# Designing a minibinder for a ribosome hibernation promoting factor

The target is the ribosome hibernation promoting factor of a Clostridiales bacterium.

Target sequence: MKFVYIGKGMEVSESLKARVEKKLGKMERYFNKEAEATVRFKQQKGARNIIEITVSVGSLILRAEESSNDMYLSIDRAVDKLESQLRRYRTKLDKHLRDAKAEPVADLAVEDVYEEATYDVVRTKKFAVKPMSVEDAITQMELLGHDFFLFLNEDVDTMCVLYRRNDGSYGMLQPEM

Starting binder: GSSRRLRVTVNAKKLMDGDPEDEAAVERFLRRLNRVYRSGRRNYRVRVSLYPDKDGELLLEMVLEIN

This is the structural model for those sequences.
């Protein structure tokens, strides 16, 4: 697994790198290709220790972000979240294909970098923008393992973006019309 | 009309932090999308992409195509 470390407002110590590599290294056995992990550390006021991990392997993109009062705890939580996403991805992709509803108008495109030395491979996923409640949209976003989800909010007949906030709550962008 | 394309790209992490400029940009895109939706036309397409750039920054890109 290839690691890229980025510190914002802090230096990334060898101890932090070692913890990440030990924990994430266990996930490598699930992949058929070399994975690349981009690991971002940020320290904010109020003892907020933030880590963001993005793992790319072939067409698969996994992402987790955690914060706590201890960066090592944030690391452990972020890696556990990635493991959960990996398990959900394998199971839920099958489920989503079975449970897909008719599409009115929406494409989801995910672009992957296949190999740094020779060429890039772009893969596009498409999904319908479906009318649903906010509760159902949250459930759907979690099943997809996404941090952002475009949907038609059936209660107000308005297309909205649901997203996961960094503090663990959900946000929704609903434009006034 | 002729084909038109509207695009917004924001740093996904900044948006998740509640950055007002990124929120306003996505809301502006959504306002345009909803105007098209409410007009009753069916000749449009929306694409939503979430991907890392070469520096590892996660980008949210949304594209509205009107044919």
């Amino acid at each position: 697994m290839k690691f890229v470390y980025i510190g914002k407002g802090m230096e990334v110590s060898e101890s932090l790198k070692a913890r990440v590599e030990k924990k994430l290294g266990k996930m490598e056995r699930y992949f058929n290709k070399e994975a690349e992990a981009t690991v971002r550390f940020k320290q904010q006021k109020g003892a907020r220790n933030i880590i963001e991990i993005t793992v790319s392997v072939g067409s698969l993109i996994l992402r987790a972000e955690e914060s706590s009062n201890d960066m090592y705890l944030s690391i452990d939580r972020a890696v556990d979240k990635l493991e959960s996403q990996l398990r959900r991805y394998r199971t839920k992709l099958d489920k989503h294909l079975r449970d897909a509803k008719a599409e009115p108008v929406a494409d989801l495109a995910v672009e992957d970098v296949y190999e740094e030395a020779t060429y890039d491979v772009v893969r596009t996923k498409k999904f319908a923008v479906k009318p649903m409640s906010v509760e159902d949209a949250i459930t759907q976003m979690e099943l997809l393992g996404h941090d952002f989800f475009l949907f038609l909010n059936e209660d107000v007949d308005t297309m909205c973006v649901l997203y996961r906030r960094n503090d663990g709550s959900y946000g929704m962008l609903q434009p006034e019309m | 009309g002729s084909s038109r394309r509207l695009r917004v790209t924001v740093n996904a992490k900044k948006l998740m932090d509640g950055d007002p400029e990124d929120e306003a940009a996505v809301e502006r895109f959504l306002r345009r999308l909803n105007r098209v939706y409410r007009s009753g036309r069916r000749n449009y397409r929306v694409r939503v992409s979430l991907y890392p750039d070469k520096d590892g920054e996660l980008l949210l890109e949304m594209v509205l195509e009107i044919n």

Every structure and binding outcome here comes from computational prediction, not measurement.

## The second helix, strands and loops

Q: What does Asn34Leu + Val48Leu do in the binder's second helix and second strand?

A: The modelled interface deteriorates sharply, with no reliable binding position. Asn34 hydrogen-bonds to the backbone of target Met159, which a leucine side chain cannot do. Leu48 may also crowd target Leu150, which Val48 touches.

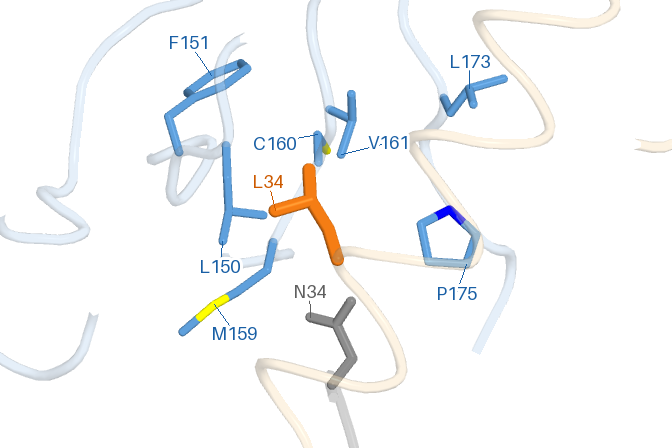
Asn34Leu overlaid on the incumbent's pose near target Met159 and Cys160, with the old side chain gray, the new orange and target residues blue. Each close-up shows one of several predicted models, with close polar atoms joined by dashes; the text goes by what most predictions agree on, which may be fewer bonds.

Q: How does Asp55Asn + Gly56Asn fare where a loop enters the third strand?

A: It is predicted to be neutral, and the starting design remains the incumbent. Neither position makes lasting contact with the target, before or after.

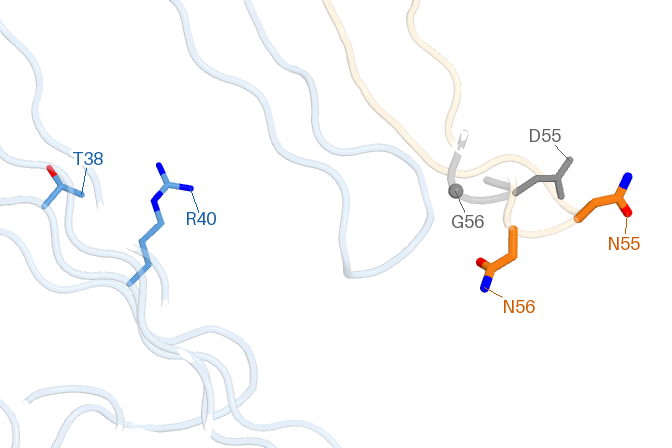
Asp55Asn + Gly56Asn with target Thr38 and Arg40.

Q: What follows from Gly18Asp + Leu50Val, in the loop after the first helix and in the second strand?

A: The design is predicted to bind more tightly and becomes the incumbent. Gly18 only grazes target Arg165, whereas Asp18 forms a salt bridge with it, replacing that of binder Glu23, and hydrogen-bonds to target Tyr163. Val50 largely gives up leucine's contact with target Phe148, while binder Val48 gains a backbone hydrogen bond to target Glu111. Either change could be responsible.

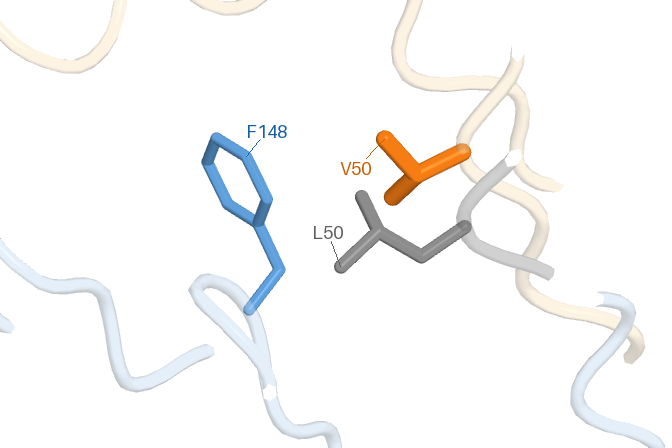
Leu50Val beside target Phe148.

Q: What about Lys13Asn + Tyr51Ser, in the first helix and second strand?

A: It ranks worse. Asn13 keeps the backbone hydrogen bond to target Asn166, but little Ser51 hardly reaches target Val113, where the tyrosine rests. Losing that nonpolar contact may explain the decline.

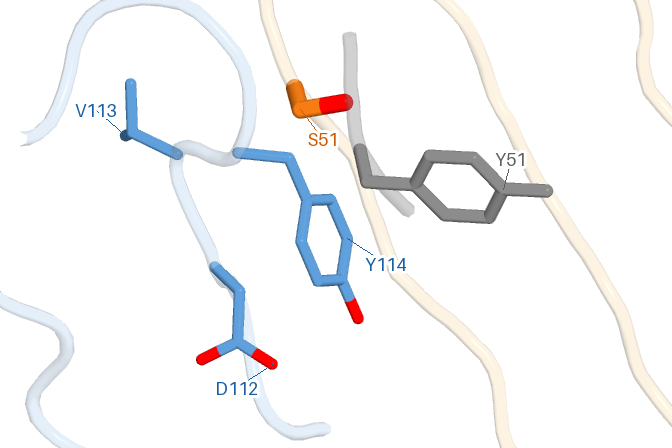
Tyr51Ser near target Asp112, Val113 and Tyr114.

Q: How does Leu33Tyr + Tyr44Phe affect the second helix and second strand?

A: It is predicted to diminish binding greatly, and the binder shifts. Tyr33 keeps leucine's contact with target Met159 but loses Leu150, perhaps because the ring fits poorly. Phe44 lacks the hydroxyl that can bond to the target's Val105 backbone, and loses both that bond and contact with Ala106.

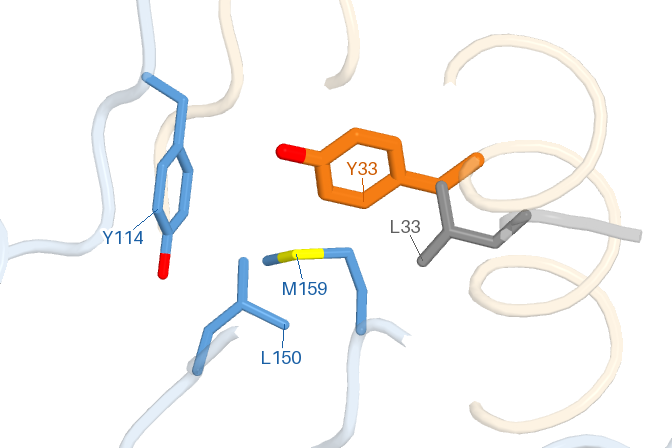
Leu33Tyr with target Tyr114, Leu150 and Met159.

Q: What happens with Glu23Gln + Glu27Leu, both in the second helix?

A: The modelled interface improves, and both changes join the incumbent. Gln23 preserves the hydrogen bond to target Tyr163 without a charge. Glu27 touches only target Leu173, whereas Leu27 also reaches Gln174 and Pro175. This largely nonpolar patch plausibly prefers leucine, though neither change is tested alone.

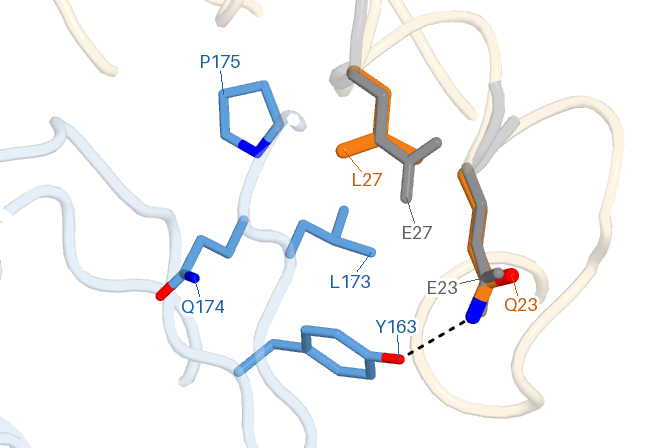
Glu23Gln + Glu27Leu with target Tyr163, Leu173, Gln174 and Pro175.

Q: Where does Gln23Asp + Val50Glu lead, in the second helix and second strand?

A: The design ranks far worse. The shorter Asp23 loses the hydrogen bond to target Tyr163. In the incumbent, Val50 pairs its backbone with target Glu111; Glu50 instead bonds to the backbone of target Phe148, and the binder moves. Nearby target acids may make the added negative charge unwelcome.

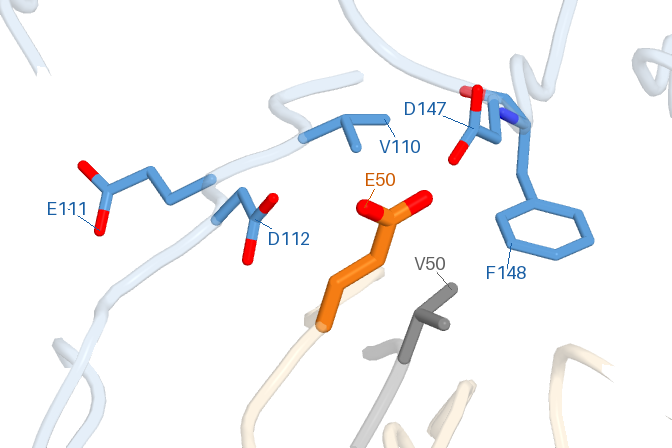
Val50Glu among target Glu111, Asp112, Asp147 and Phe148.

## The two helices and the second strand

Q: What comes of Lys13Ser + Pro52Ser, in the first helix and second strand?

A: Predicted binding is much weaker. Ser13 loses the backbone hydrogen bond to target Asn166, and Ser52 loses proline's faint contact with target Val113. The binder shifts, and its Met16 leaves target Phe148. The small local losses do not readily explain so large an effect.

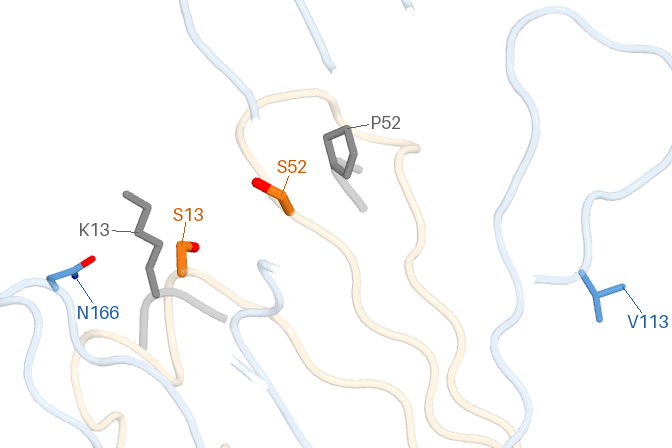
Lys13Ser + Pro52Ser with target Val113 and Asn166.

Q: How does the second helix respond to Arg31Phe + Leu33Lys?

A: The pair is predicted to be highly deleterious, leaving no dependable model of the complex. Arg31 only skims target Pro175, but Leu33 lies against target Leu150 and Met159. Placing a charge on that greasy surface is the likelier problem.

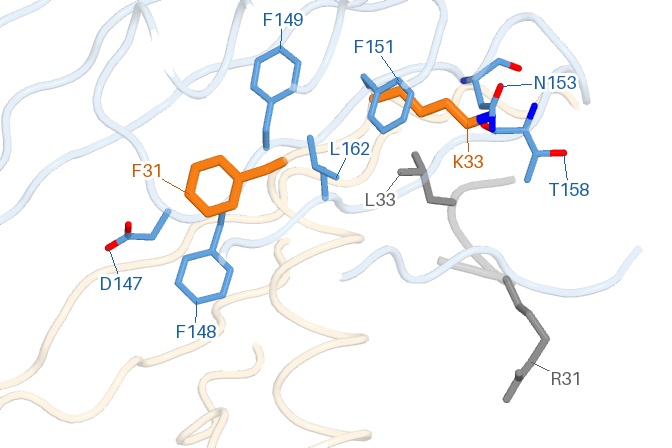
Arg31Phe + Leu33Lys overlaid on the incumbent's pose, with target Phe148, Phe151 and Thr158.

Q: What is the effect of Met16Arg + Val48Ala, in the first helix and second strand?

A: The ranking is about the same, so the incumbent stays. Arg16 keeps methionine's contact with target Phe148 and adds a salt bridge to Asp147 and hydrogen bonds, though it sits near the target's like-charged Arg164. As the binder shifts, Ala48 loses target Leu150 and the backbone bonds to Ala109 and Glu111. Gains and losses may cancel.

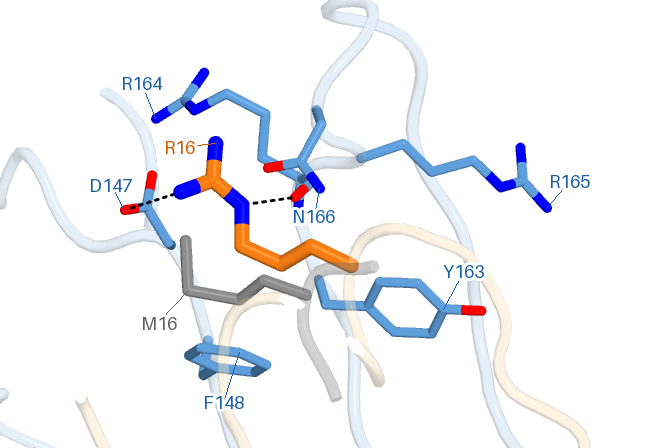
Met16Arg with target Asp147, Phe148, Arg164 and Asn166.

Q: How does the second strand take Ser49Val + Val50Ala?

A: The design is predicted to bind more weakly. Valine has no hydroxyl to maintain Ser49's hydrogen bond to target Glu111, and Ala50 loses the backbone bond to that same residue. Alanine also favors strands less than valine does, which may loosen the pairing.

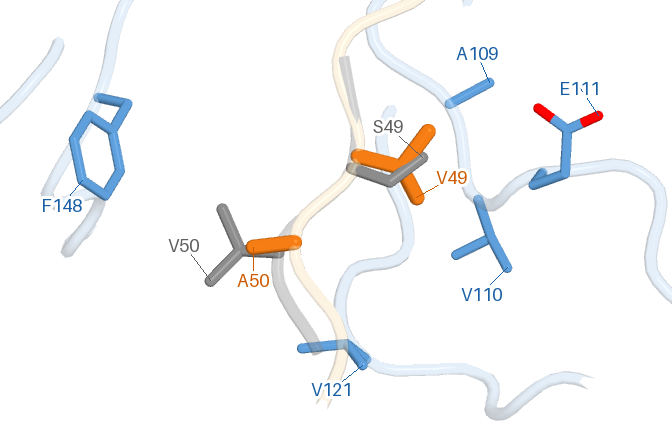
Ser49Val + Val50Ala near target Ala109, Val110 and Glu111.

Q: What does Met16Phe + Asp17Asn do in the first helix?

A: The modelled interface deteriorates greatly. Phe16 still touches target Asp147 and Phe148 but exchanges Arg164 and Arg165 for Tyr163, while Asn17 keeps a hydrogen bond to target Asn166. The binder shifts and its Ala12 leaves Phe148, suggesting that a rigid ring fits less well than a flexible chain.

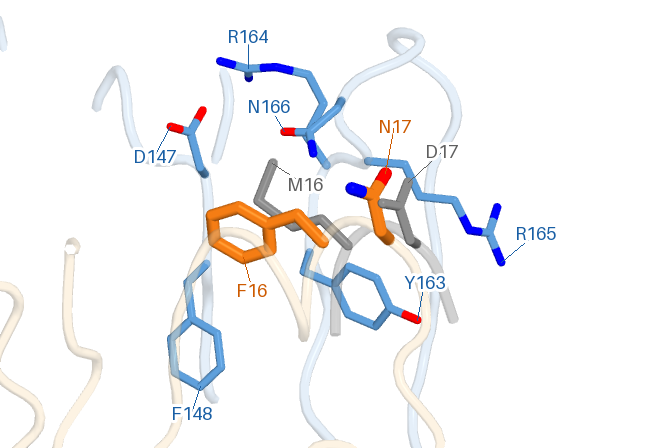
Met16Phe + Asp17Asn with target Asp147, Phe148 and Tyr163 through Asn166.

## The second helix and its neighbors

Q: What results from Leu30Asp + Met62Ala, in the second helix and third strand?

A: It ranks far worse, and the binder finds no convincing placement. Leu30 nestles among target Cys160, Val161, Leu173 and Pro175, and Met62 also touches Val161. Burying a charge while trimming a hydrophobic neighbor probably spoils this patch.

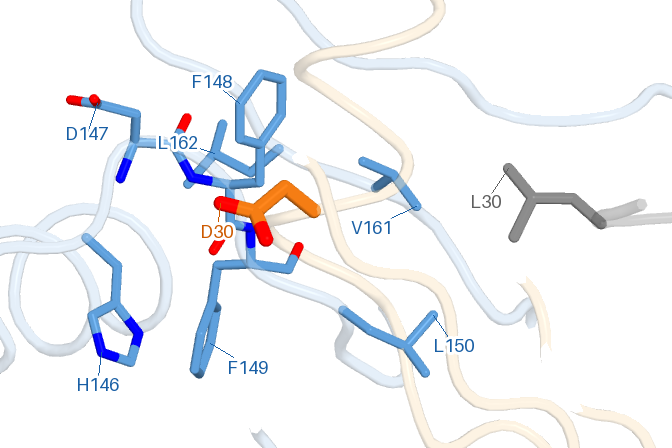
Leu30Asp overlaid on the incumbent's pose, with target Phe148, Leu150 and Val161.

Q: How about Gln23Phe + Leu33Pro in the second helix?

A: This is predicted to diminish binding severely, and no trustworthy arrangement emerges. Phenylalanine cannot supply Gln23's hydrogen bond to target Tyr163. Proline removes the leucine lying against target Leu150 and Met159 and may also distort the helix.

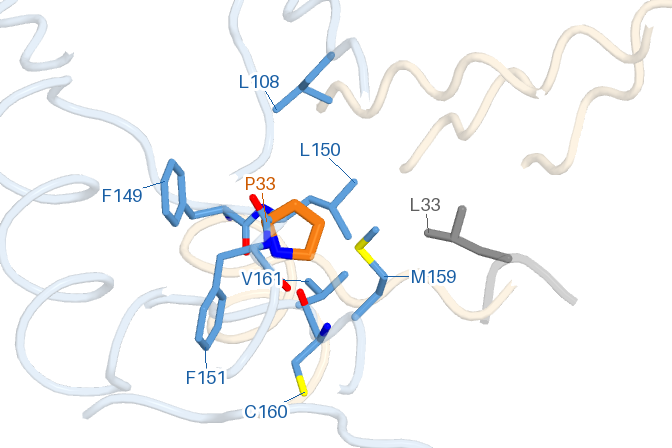
Leu33Pro overlaid on the incumbent's pose, with target Leu150, Met159 and Val161.

Q: How does Leu30Asn + Tyr51Phe fare, in the second helix and second strand?

A: Predicted binding falls steeply. Asn30 keeps target Pro175 and bonds to the Leu173 backbone, but loses Cys160 and Val161. Phe51 loses tyrosine's contact with target Val113. The new hydrogen bond seems a poor trade for hydrophobic packing.

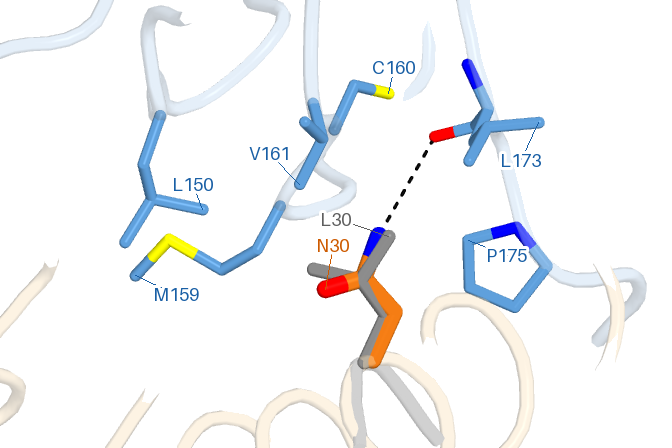
Leu30Asn with target Cys160, Val161, Leu173 and Pro175.

Q: What happens with Met16Arg + Tyr37Arg, one in each helix?

A: The pair is predicted to be neutral and is not kept. Arg16 again forms a salt bridge with target Asp147. Arg37 forms one with target Asp157 but gives up tyrosine's contacts with Val105 and Leu152. The binder shifts and its Arg38 loses a salt bridge to Asp157, so the gains may be offset.

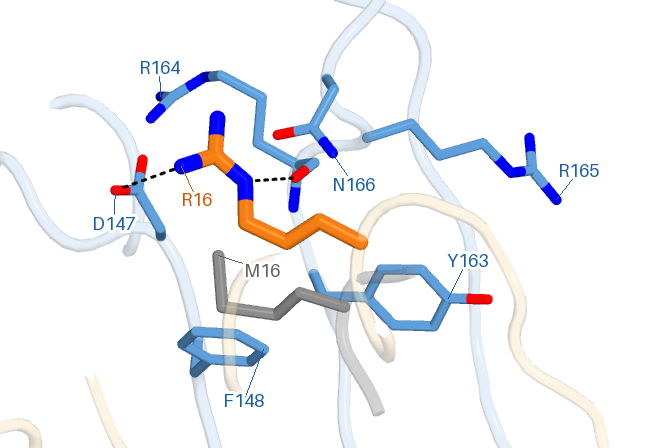
Met16Arg beside target Asp147, Phe148 and Arg164 through Asn166.

Q: What does Leu27Ile + Leu30Asn do along the second helix?

A: The modelled interface deteriorates markedly. Ile27 retains target Leu173 and Pro175 but loses Gln174, while Asn30 keeps only Pro175 of leucine's partners. Every trial with a polar residue at position 30 ranks far worse, which points to this position, although each includes another change.

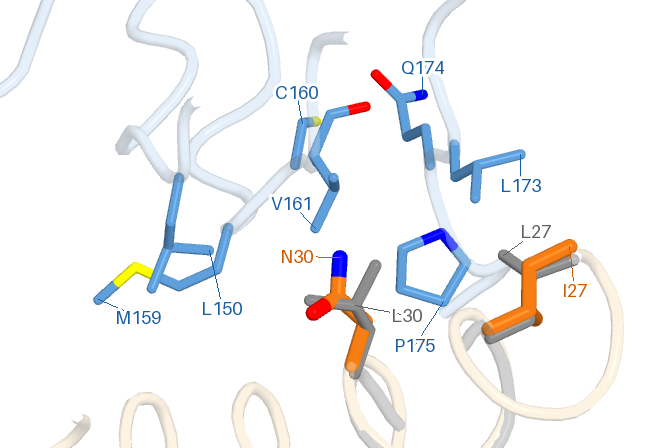
Leu27Ile + Leu30Asn with target Cys160, Val161 and Leu173 through Pro175.

## The whole interface

The best design carries Gly18Asp + Glu23Gln + Glu27Leu + Leu50Val. It ranks far better than the start, and its interface is predicted with confidence.

Final binder: GSSRRLRVTVNAKKLMDDDPEDQAAVLRFLRRLNRVYRSGRRNYRVRVSVYPDKDGELLLEMVLEIN

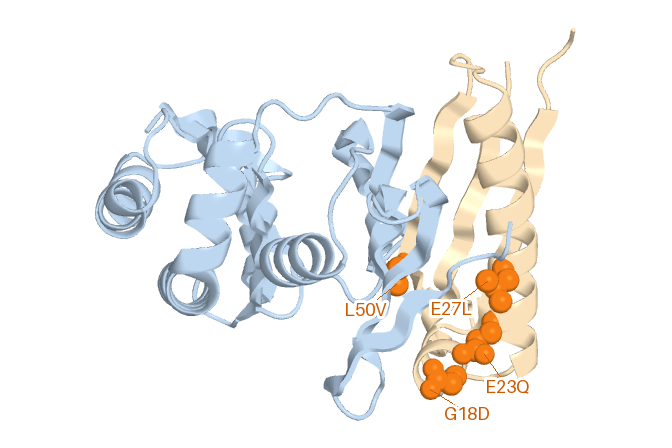
The final complex, with the target pale blue, the binder pale orange and side chains that differ from the start as orange spheres.

The predictions favor a hydrophobic face on the binder's second helix, with leucines at 27, 30 and 33 covering target Leu150, Met159, Val161, Leu173 and Pro175. Polar contacts border this face: binder Asp18 and Gln23 meet target Tyr163, Asp18 also pairs with Arg165, and binder Asn34, Tyr37 and Arg38 hydrogen-bond along target Asp157 to Met159.

In the first helix, the models favor a long, flexible side chain at 16, methionine or arginine, beside target Asp147 and Phe148, along with backbone bonds to Asn166. In the second strand, they favor valines at 46, 48 and 50 pairing with the target backbone from Asp107 to Glu111, Ser49 bonding to target Glu111, and Tyr51 against target Val113.

Because all changes come in pairs, the cautions for single positions are inferences. The predictions argue against polar residues at binder position 30, against tyrosine, lysine or proline at 33, against phenylalanine at 16 or glutamate at 50, and against giving up the hydrogen bonds at 23 and 34.